Editing a nanobody against a phage gp6-like head-tail connector protein

Our target was a phage gp6-like head-tail connector protein, with this sequence: MTVELADLKISLRVDIDTDNDILQSYIDSAVAFLKNAIGADDANNTFYSRSDVSPLFDTATLALAGAYYSNRSALTNISAVPVPLVSDNIIDQLRMIWEDWQLSLETTTGDNDGD

Our starting binder was a nanobody, with this sequence: QVQLQESGGGLVQPGGSLRLSCAASGLSIRNANMSWYRQAPGKERELVATTLPAGGFAQYADSVKGRFTISRDNAKNTVSLQMNSLKPEDTAVYYCNLYTYRSGSLVDYWGQGTQVTVSS

The two are predicted to dock like this:
Amino acid sequence: MTVELADLKISLRVDIDTDNDILQSYIDSAVAFLKNAIGADDANNTFYSRSDVSPLFDTATLALAGAYYSNRSALTNISAVPVPLVSDNIIDQLRMIWEDWQLSLETTTGDNDGD
Amino acid sequence: QVQLQESGGGLVQPGGSLRLSCAASGLSIRNANMSWYRQAPGKERELVATTLPAGGFAQYADSVKGRFTISRDNAKNTVSLQMNSLKPEDTAVYYCNLYTYRSGSLVDYWGQGTQVTVSS
């Protein structure tokens, strides 16, 4: 359901604990960036817990955190770490799903003026 | 709407220190990648340091590593650059950058810059 430190370490083939705090920071940063790009959840974490959302979100998180790791010791002369294409494509898909979810909340709350 | 305002630049002797500050308004920095760039006269703008939303670990250009420290304060909506052991080659205009996703697009916001001059 959520990207764990172990998942990122397997993806990056990191098998020591020296960088655990840094890797966790990259996960947390990726999650914050991606949720801003897609949309906010409610107080019950309904959206990001959905079975049609969490696998895509986890994939984007791993890709972006991995990009942070790959660029940690060498900055480009032009810009900060770019968003990987896989994460960008997932953002587009999840934004559409998020917008549909927001619309469904409006219809289920029933904003009727006549009653 | 979104504005970044740098401050803290000035003239300093080699070996000295300065602390730059960037105040953001119109958008929270909490979920943004925040960076400092610099541009010396006649040169291309170069990335100096980046702090990610979690804020625990930063990335630095090799030329400043060990001398500069970037930090963010999400509550005050500011990012800072502590510059120690300054050298003449650090002379440049320093720009604050906010990189985020907004209104369907990845966007960069830039400050107007603050001059740092390292001279004896």

Every structure and binding effect you will meet here was predicted by computation, and none was measured. Residues are numbered sequentially along each chain, without an antibody numbering scheme.

The site was a largely helical surface with an adjoining loop. The binder's second binding loop, CDR2, lay against target residues including I22, Y26, S29 and Y68. CDR1 and CDR3 met target F33 and N36, while the framework reached the target loop around L75 and A80. Each candidate was made from the best design so far, which I will call the template, and was judged against it.

We began with L to I at position 52 and Y to I at position 101. Once these edits were in, the binder was predicted to bind far more loosely. Binder L52 had rested against target Y26, S29 and Y68. In CDR3, Y101 had touched target A37 and I91 and hydrogen-bonded to N36 through its backbone. The candidate had no dependable placement on the target, and the pairing hid which edit was responsible.

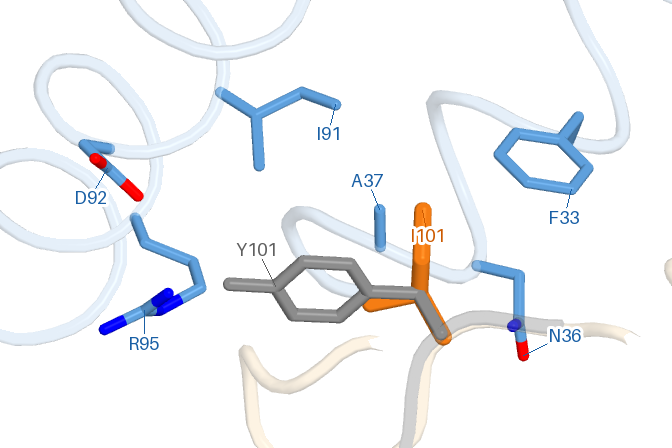
Y to I at position 101, overlaid on the template's pose, with the old side chain gray, the new one orange, and target residues including N36, A37 and I91 blue. Here and below, any dashes link polar atoms that lie close in one sampled model; some don't hold up in repeat predictions, and the text doesn't count them.

With N to Y at position 33, the binder's predicted hold tightened. The asparagine, in CDR1, had touched only target F33. The tyrosine kept that contact, reached target Y68 and V81, and hydrogen-bonded to Y68. A large ring with a polar tip plausibly suited this aromatic patch. This candidate became the template.

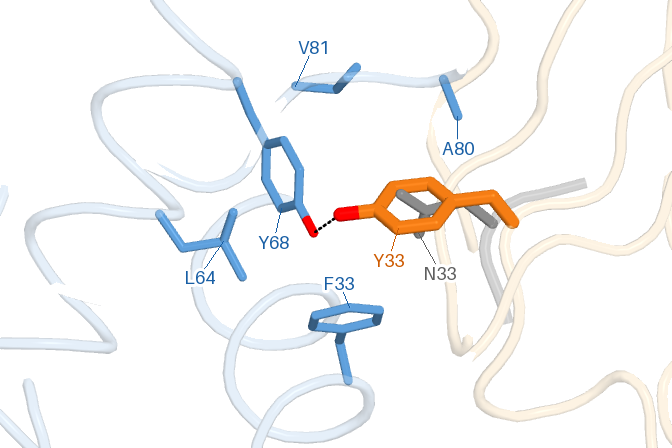
N to Y at position 33, beside target F33, Y68 and V81.

Next came N to F at position 31 with Y to F at position 33, and the prediction was for greatly weakened binding. Binder N31, also in CDR1, had leaned on target N36. The edits replaced its polar amide with a hydrophobic ring and removed the hydroxyl from binder Y33. No reliable pose emerged, so there were no new contacts to interpret.

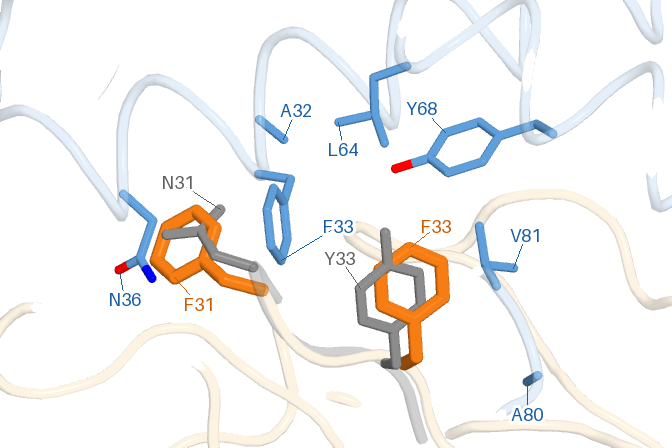
N to F at position 31 and Y to F at position 33, near target F33, N36 and Y68.

Carrying N to L at position 31 and L to N at position 52, the binder was expected to be much weaker than the template. It could not be placed with confidence. Putting a hydrophobic group beside target N36 might have hurt, as might putting a polar one against the rings of target Y26 and Y68.

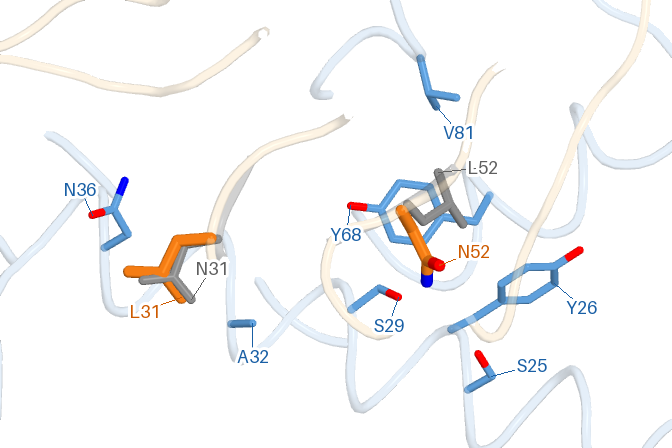
N to L at position 31 and L to N at position 52, overlaid on the template's pose, with target Y26, N36 and Y68.

After Y to T at position 33 and F to Y at position 57, modelled engagement faded sharply. In CDR2, the new Y57 touched target I22 and Y26, just as the phenylalanine had. The short threonine, however, kept none of the tyrosine's contacts with target F33, Y68 and V81. That loss seemed the likelier cause, although neither edit was tested alone.

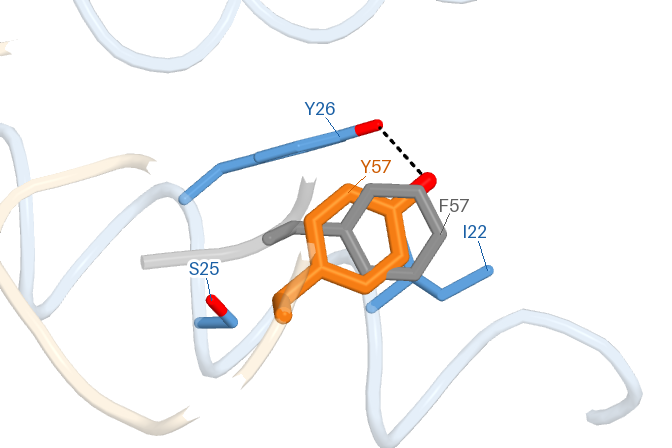
F to Y at position 57, with target I22, S25 and Y26.

Once R to I at position 30 and F to I at position 57 were made, the binder was predicted to bind more tightly. Position 30 had no lasting target contact before or after. Binder I57 retained target I22 and Y26 and added S25, suggesting that an aliphatic side chain fitted this helix face well. The credit belonged to the pair, and both edits entered the template.

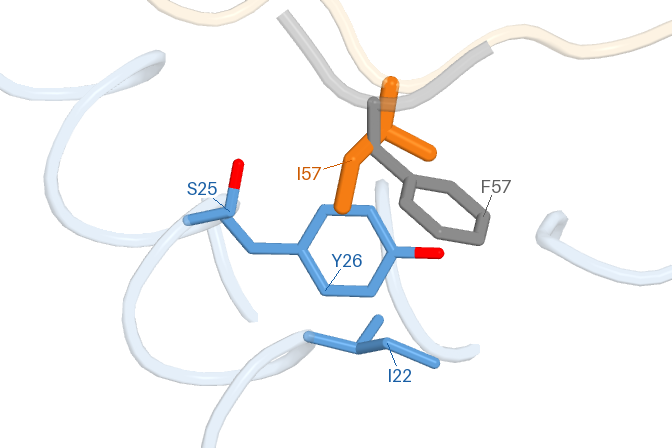
F to I at position 57, with target I22, S25 and Y26.

With T to I at position 100, the computed hold was about unchanged. This CDR3 threonine had hydrogen-bonded to target N36, which the isoleucine merely brushed. Elsewhere, binder Q59 gained a hydrogen bond to the backbone of target N71, and binder P53 lost touch with target F33. The threonine's bond appeared dispensable, but the template stayed as it was.

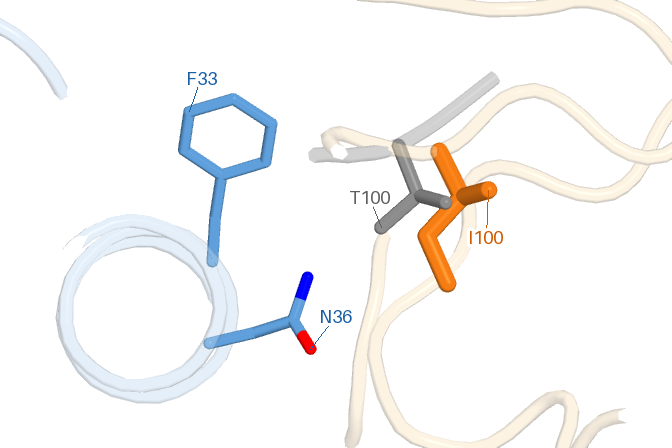
T to I at position 100, beside target F33 and N36.

For L to V at position 52, the prediction was much weaker binding. The leucine had contacted target Y26, S29 and Y68, whereas the valine candidate found no trustworthy pose. Valine is shorter and branches closer to the backbone, so it may have been unable to fill the same space.

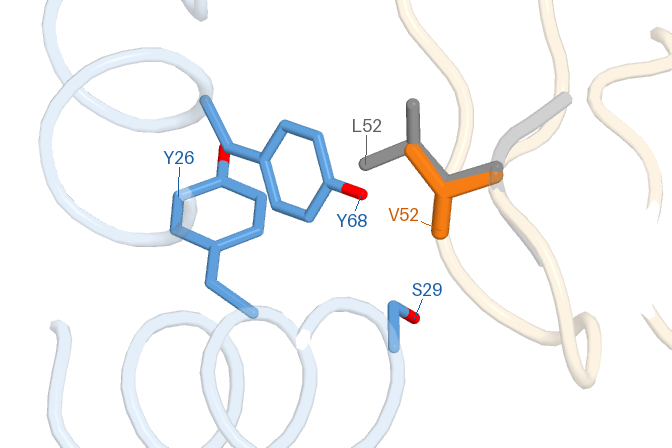
L to V at position 52, with target Y26, S29 and Y68.

Carrying P to D at position 53 and G to W at position 104, the binder was predicted to be far weaker. Binder P53 had sat against target S29 and F33, with a backbone hydrogen bond to S29, and the aspartate only grazed them. In CDR3, the glycine had hardly reached target R95. The tryptophan contacted target R95, W98 and E99 and made hydrogen bonds to I38 and R95. Meanwhile, binder L52 and Y101 lost contacts. The new patch apparently did not make up for the disruption.

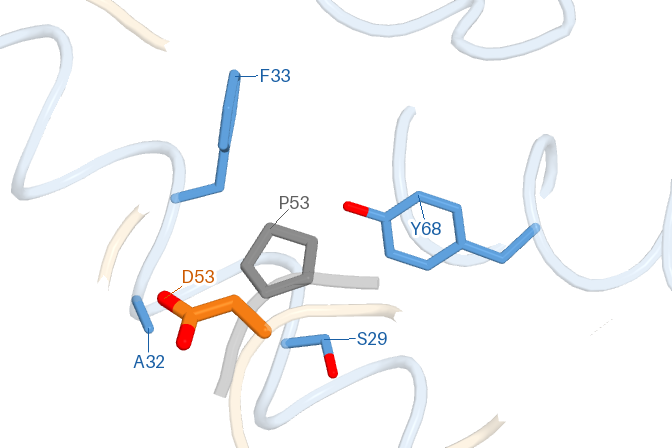
P to D at position 53, near target S29, A32 and F33.

After L to I at position 52 alone, predicted engagement fell steeply. The leucine's contacts with target Y26, S29 and Y68 gave way to an uncertain placement. Isoleucine matches leucine in size but branches early, like valine, so shape probably mattered here as well as hydrophobicity. This edit could also have accounted for the first candidate's result.

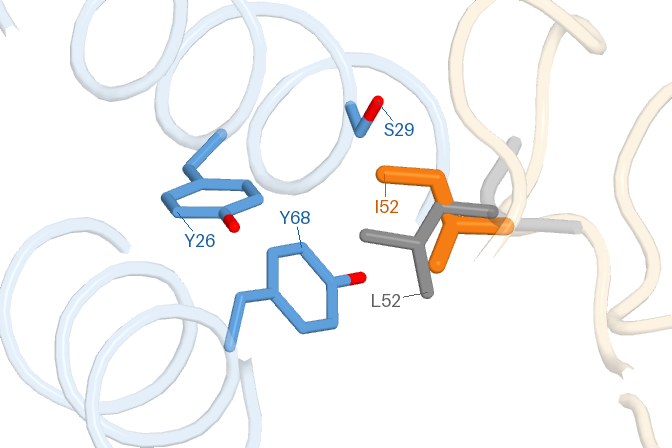
L to I at position 52, with target Y26, S29 and Y68.

Once P to V at position 53 was introduced, the modelled binder bound much more loosely. Valine touched target A32 and F33 but lacked the proline's packing and backbone hydrogen bond with S29. Binder A54 picked up a bond to target S29, and binder N31 one to target N36, so contacts alone did not explain the drop. Proline's rigidity may have helped shape CDR2.

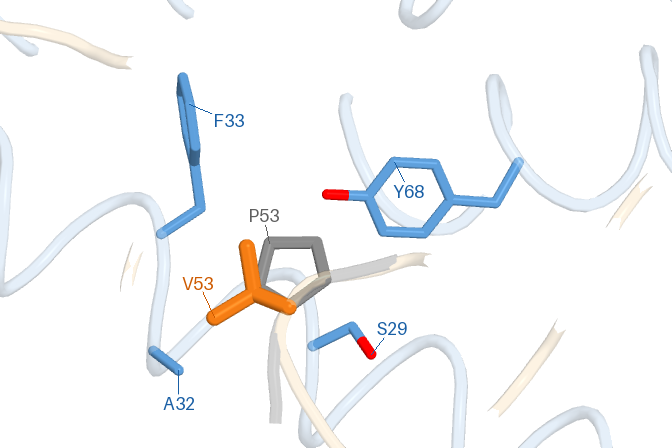
P to V at position 53, near target S29, A32 and F33.

With Y to K at position 33 and L to M at position 106, the predicted hold loosened greatly. The binder took a different pose. Lysine still touched target Y68 and bonded to the backbones of Y68 and N71, but gave up target F33 and V81. Position 106, in CDR3, moved from target F33 to L64, A67 and Y68. Either flexible replacement might have undone the fit around target F33.

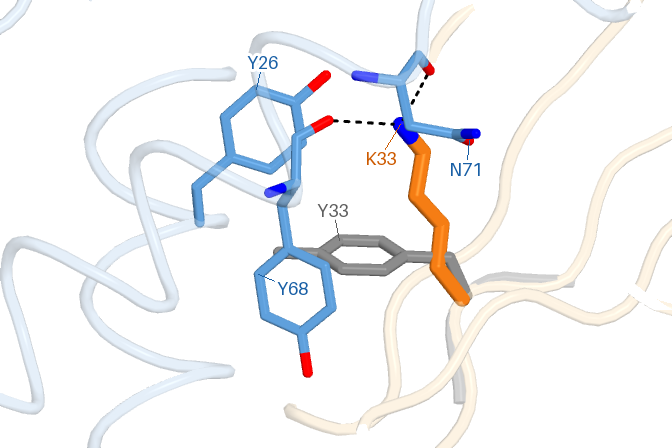
Y to K at position 33, with the old binder overlaid on the new pose, beside target Y26, Y68 and N71.

For Y to F at position 33 with A to I at position 54, computed binding was greatly weakened. Phenylalanine kept the contacts with target F33, Y68 and V81 but could not hydrogen-bond to Y68. Binder A54, in CDR2, had only skimmed target D28, S29 and A32, while isoleucine pressed against A32. The missing hydroxyl, the added bulk, or both could have been the cause.

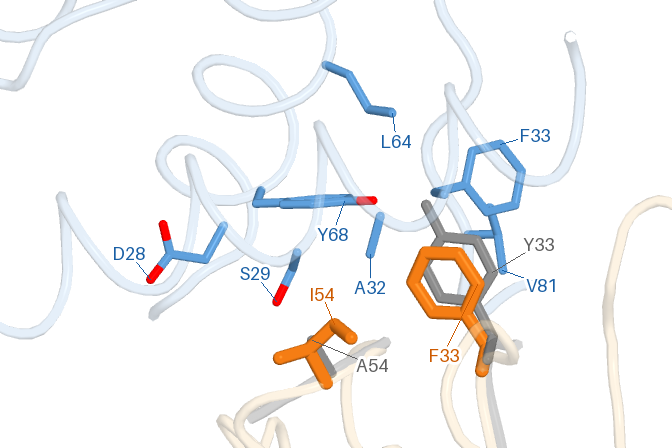
Y to F at position 33 and A to I at position 54, with target A32, F33, Y68 and V81.

Carrying A to I at position 54 and Y to D at position 101, the binder was expected to be far weaker than the template. Isoleucine again met target A32. Binder Y101 had contacted target F33, A37 and I91 and hydrogen-bonded to N36 and D88. Aspartate kept only A37 and added a salt bridge to target R95. Both candidates containing I54 had now fared poorly, which cast suspicion on it without isolating it.

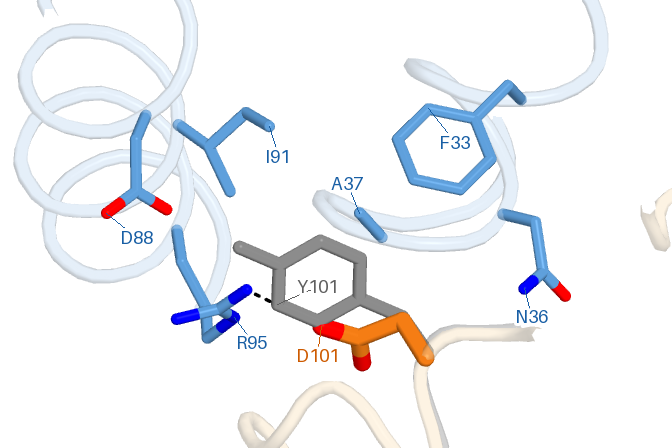
Y to D at position 101, near target A37, D88, I91 and R95.

After I to L at position 57 and Y to G at position 101, predicted engagement strengthened. Leucine covered target I22, S25 and Y26, as isoleucine had. Glycine gave up the tyrosine's side-chain contacts but preserved the backbone hydrogen bond to target N36. Elsewhere, binder Q59 gained a bond to the backbone of target Y68 and contact with N71, and binder K65 settled against target S73. Perhaps the binder seated better overall, though neither edit could be credited alone. Both joined the template.

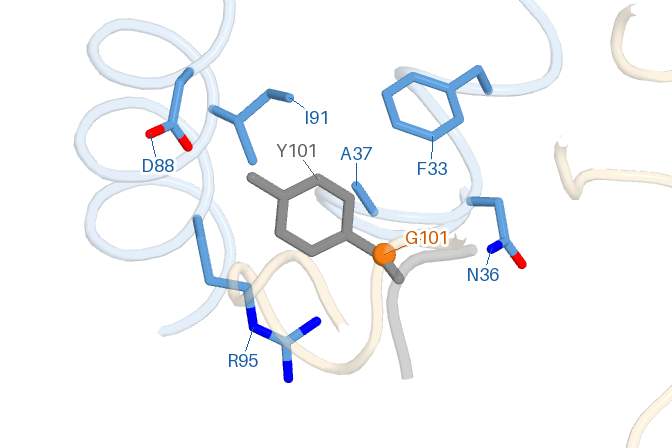
Y to G at position 101, near target F33, N36, A37 and I91.

Once G to T at position 55 was made, the binder was predicted to bind far more loosely. This CDR2 glycine had made no consistent contact, while threonine touched target S29 and hydrogen-bonded to it. But the pose shifted, and binder Y33 lost its contact with target F33 and its bond to target Y68. The local gain seemed to have cost more valuable interactions, and the edit was dropped.

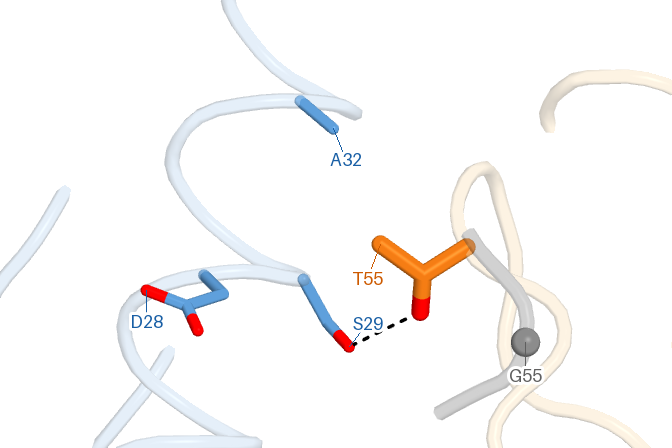
G to T at position 55, with target D28, S29 and A32.

The best design overall therefore carried R to I at position 30, N to Y at position 33, F to L at position 57 and Y to G at position 101. It was predicted to bind far better than the starting design, with a confidently modelled interface.

Its sequence was: QVQLQESGGGLVQPGGSLRLSCAASGLSIINAYMSWYRQAPGKERELVATTLPAGGLAQYADSVKGRFTISRDNAKNTVSLQMNSLKPEDTAVYYCNLYTGRSGSLVDYWGQGTQVTVSS

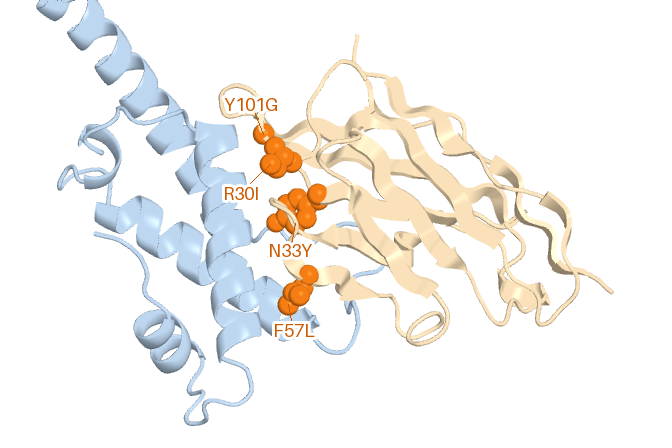
The whole final complex, with the target pale blue, the binder pale orange, and side chains that differ from the start as orange spheres.

So what did this target want from a binder? The predictions favored tyrosine at position 33, lying against target F33, Y68 and V81 and hydrogen-bonding to Y68. That was the only gain traced to a single edit. In CDR2 they favored leucine at 52 against the target's tyrosines, proline at 53, glycine at 55 and probably a small residue at 54. An aliphatic side chain at 57, isoleucine at 30 and glycine at 101 were supported only through paired edits, and position 101 seemed to need no more than its backbone. Around this core, binder N31 and T100 met target N36, while binder L47, Q59, Y60 and K65, never edited, engaged the target loop around L75.

The predictions argued against early-branching side chains at 52, replacing the proline at 53, and adding bulk at 55. Less directly, they discouraged short, charged or hydroxyl-free replacements for the tyrosine at 33. Above all, they favored preserving the fit against target Y26, F33 and Y68 over adding contacts that disturbed it.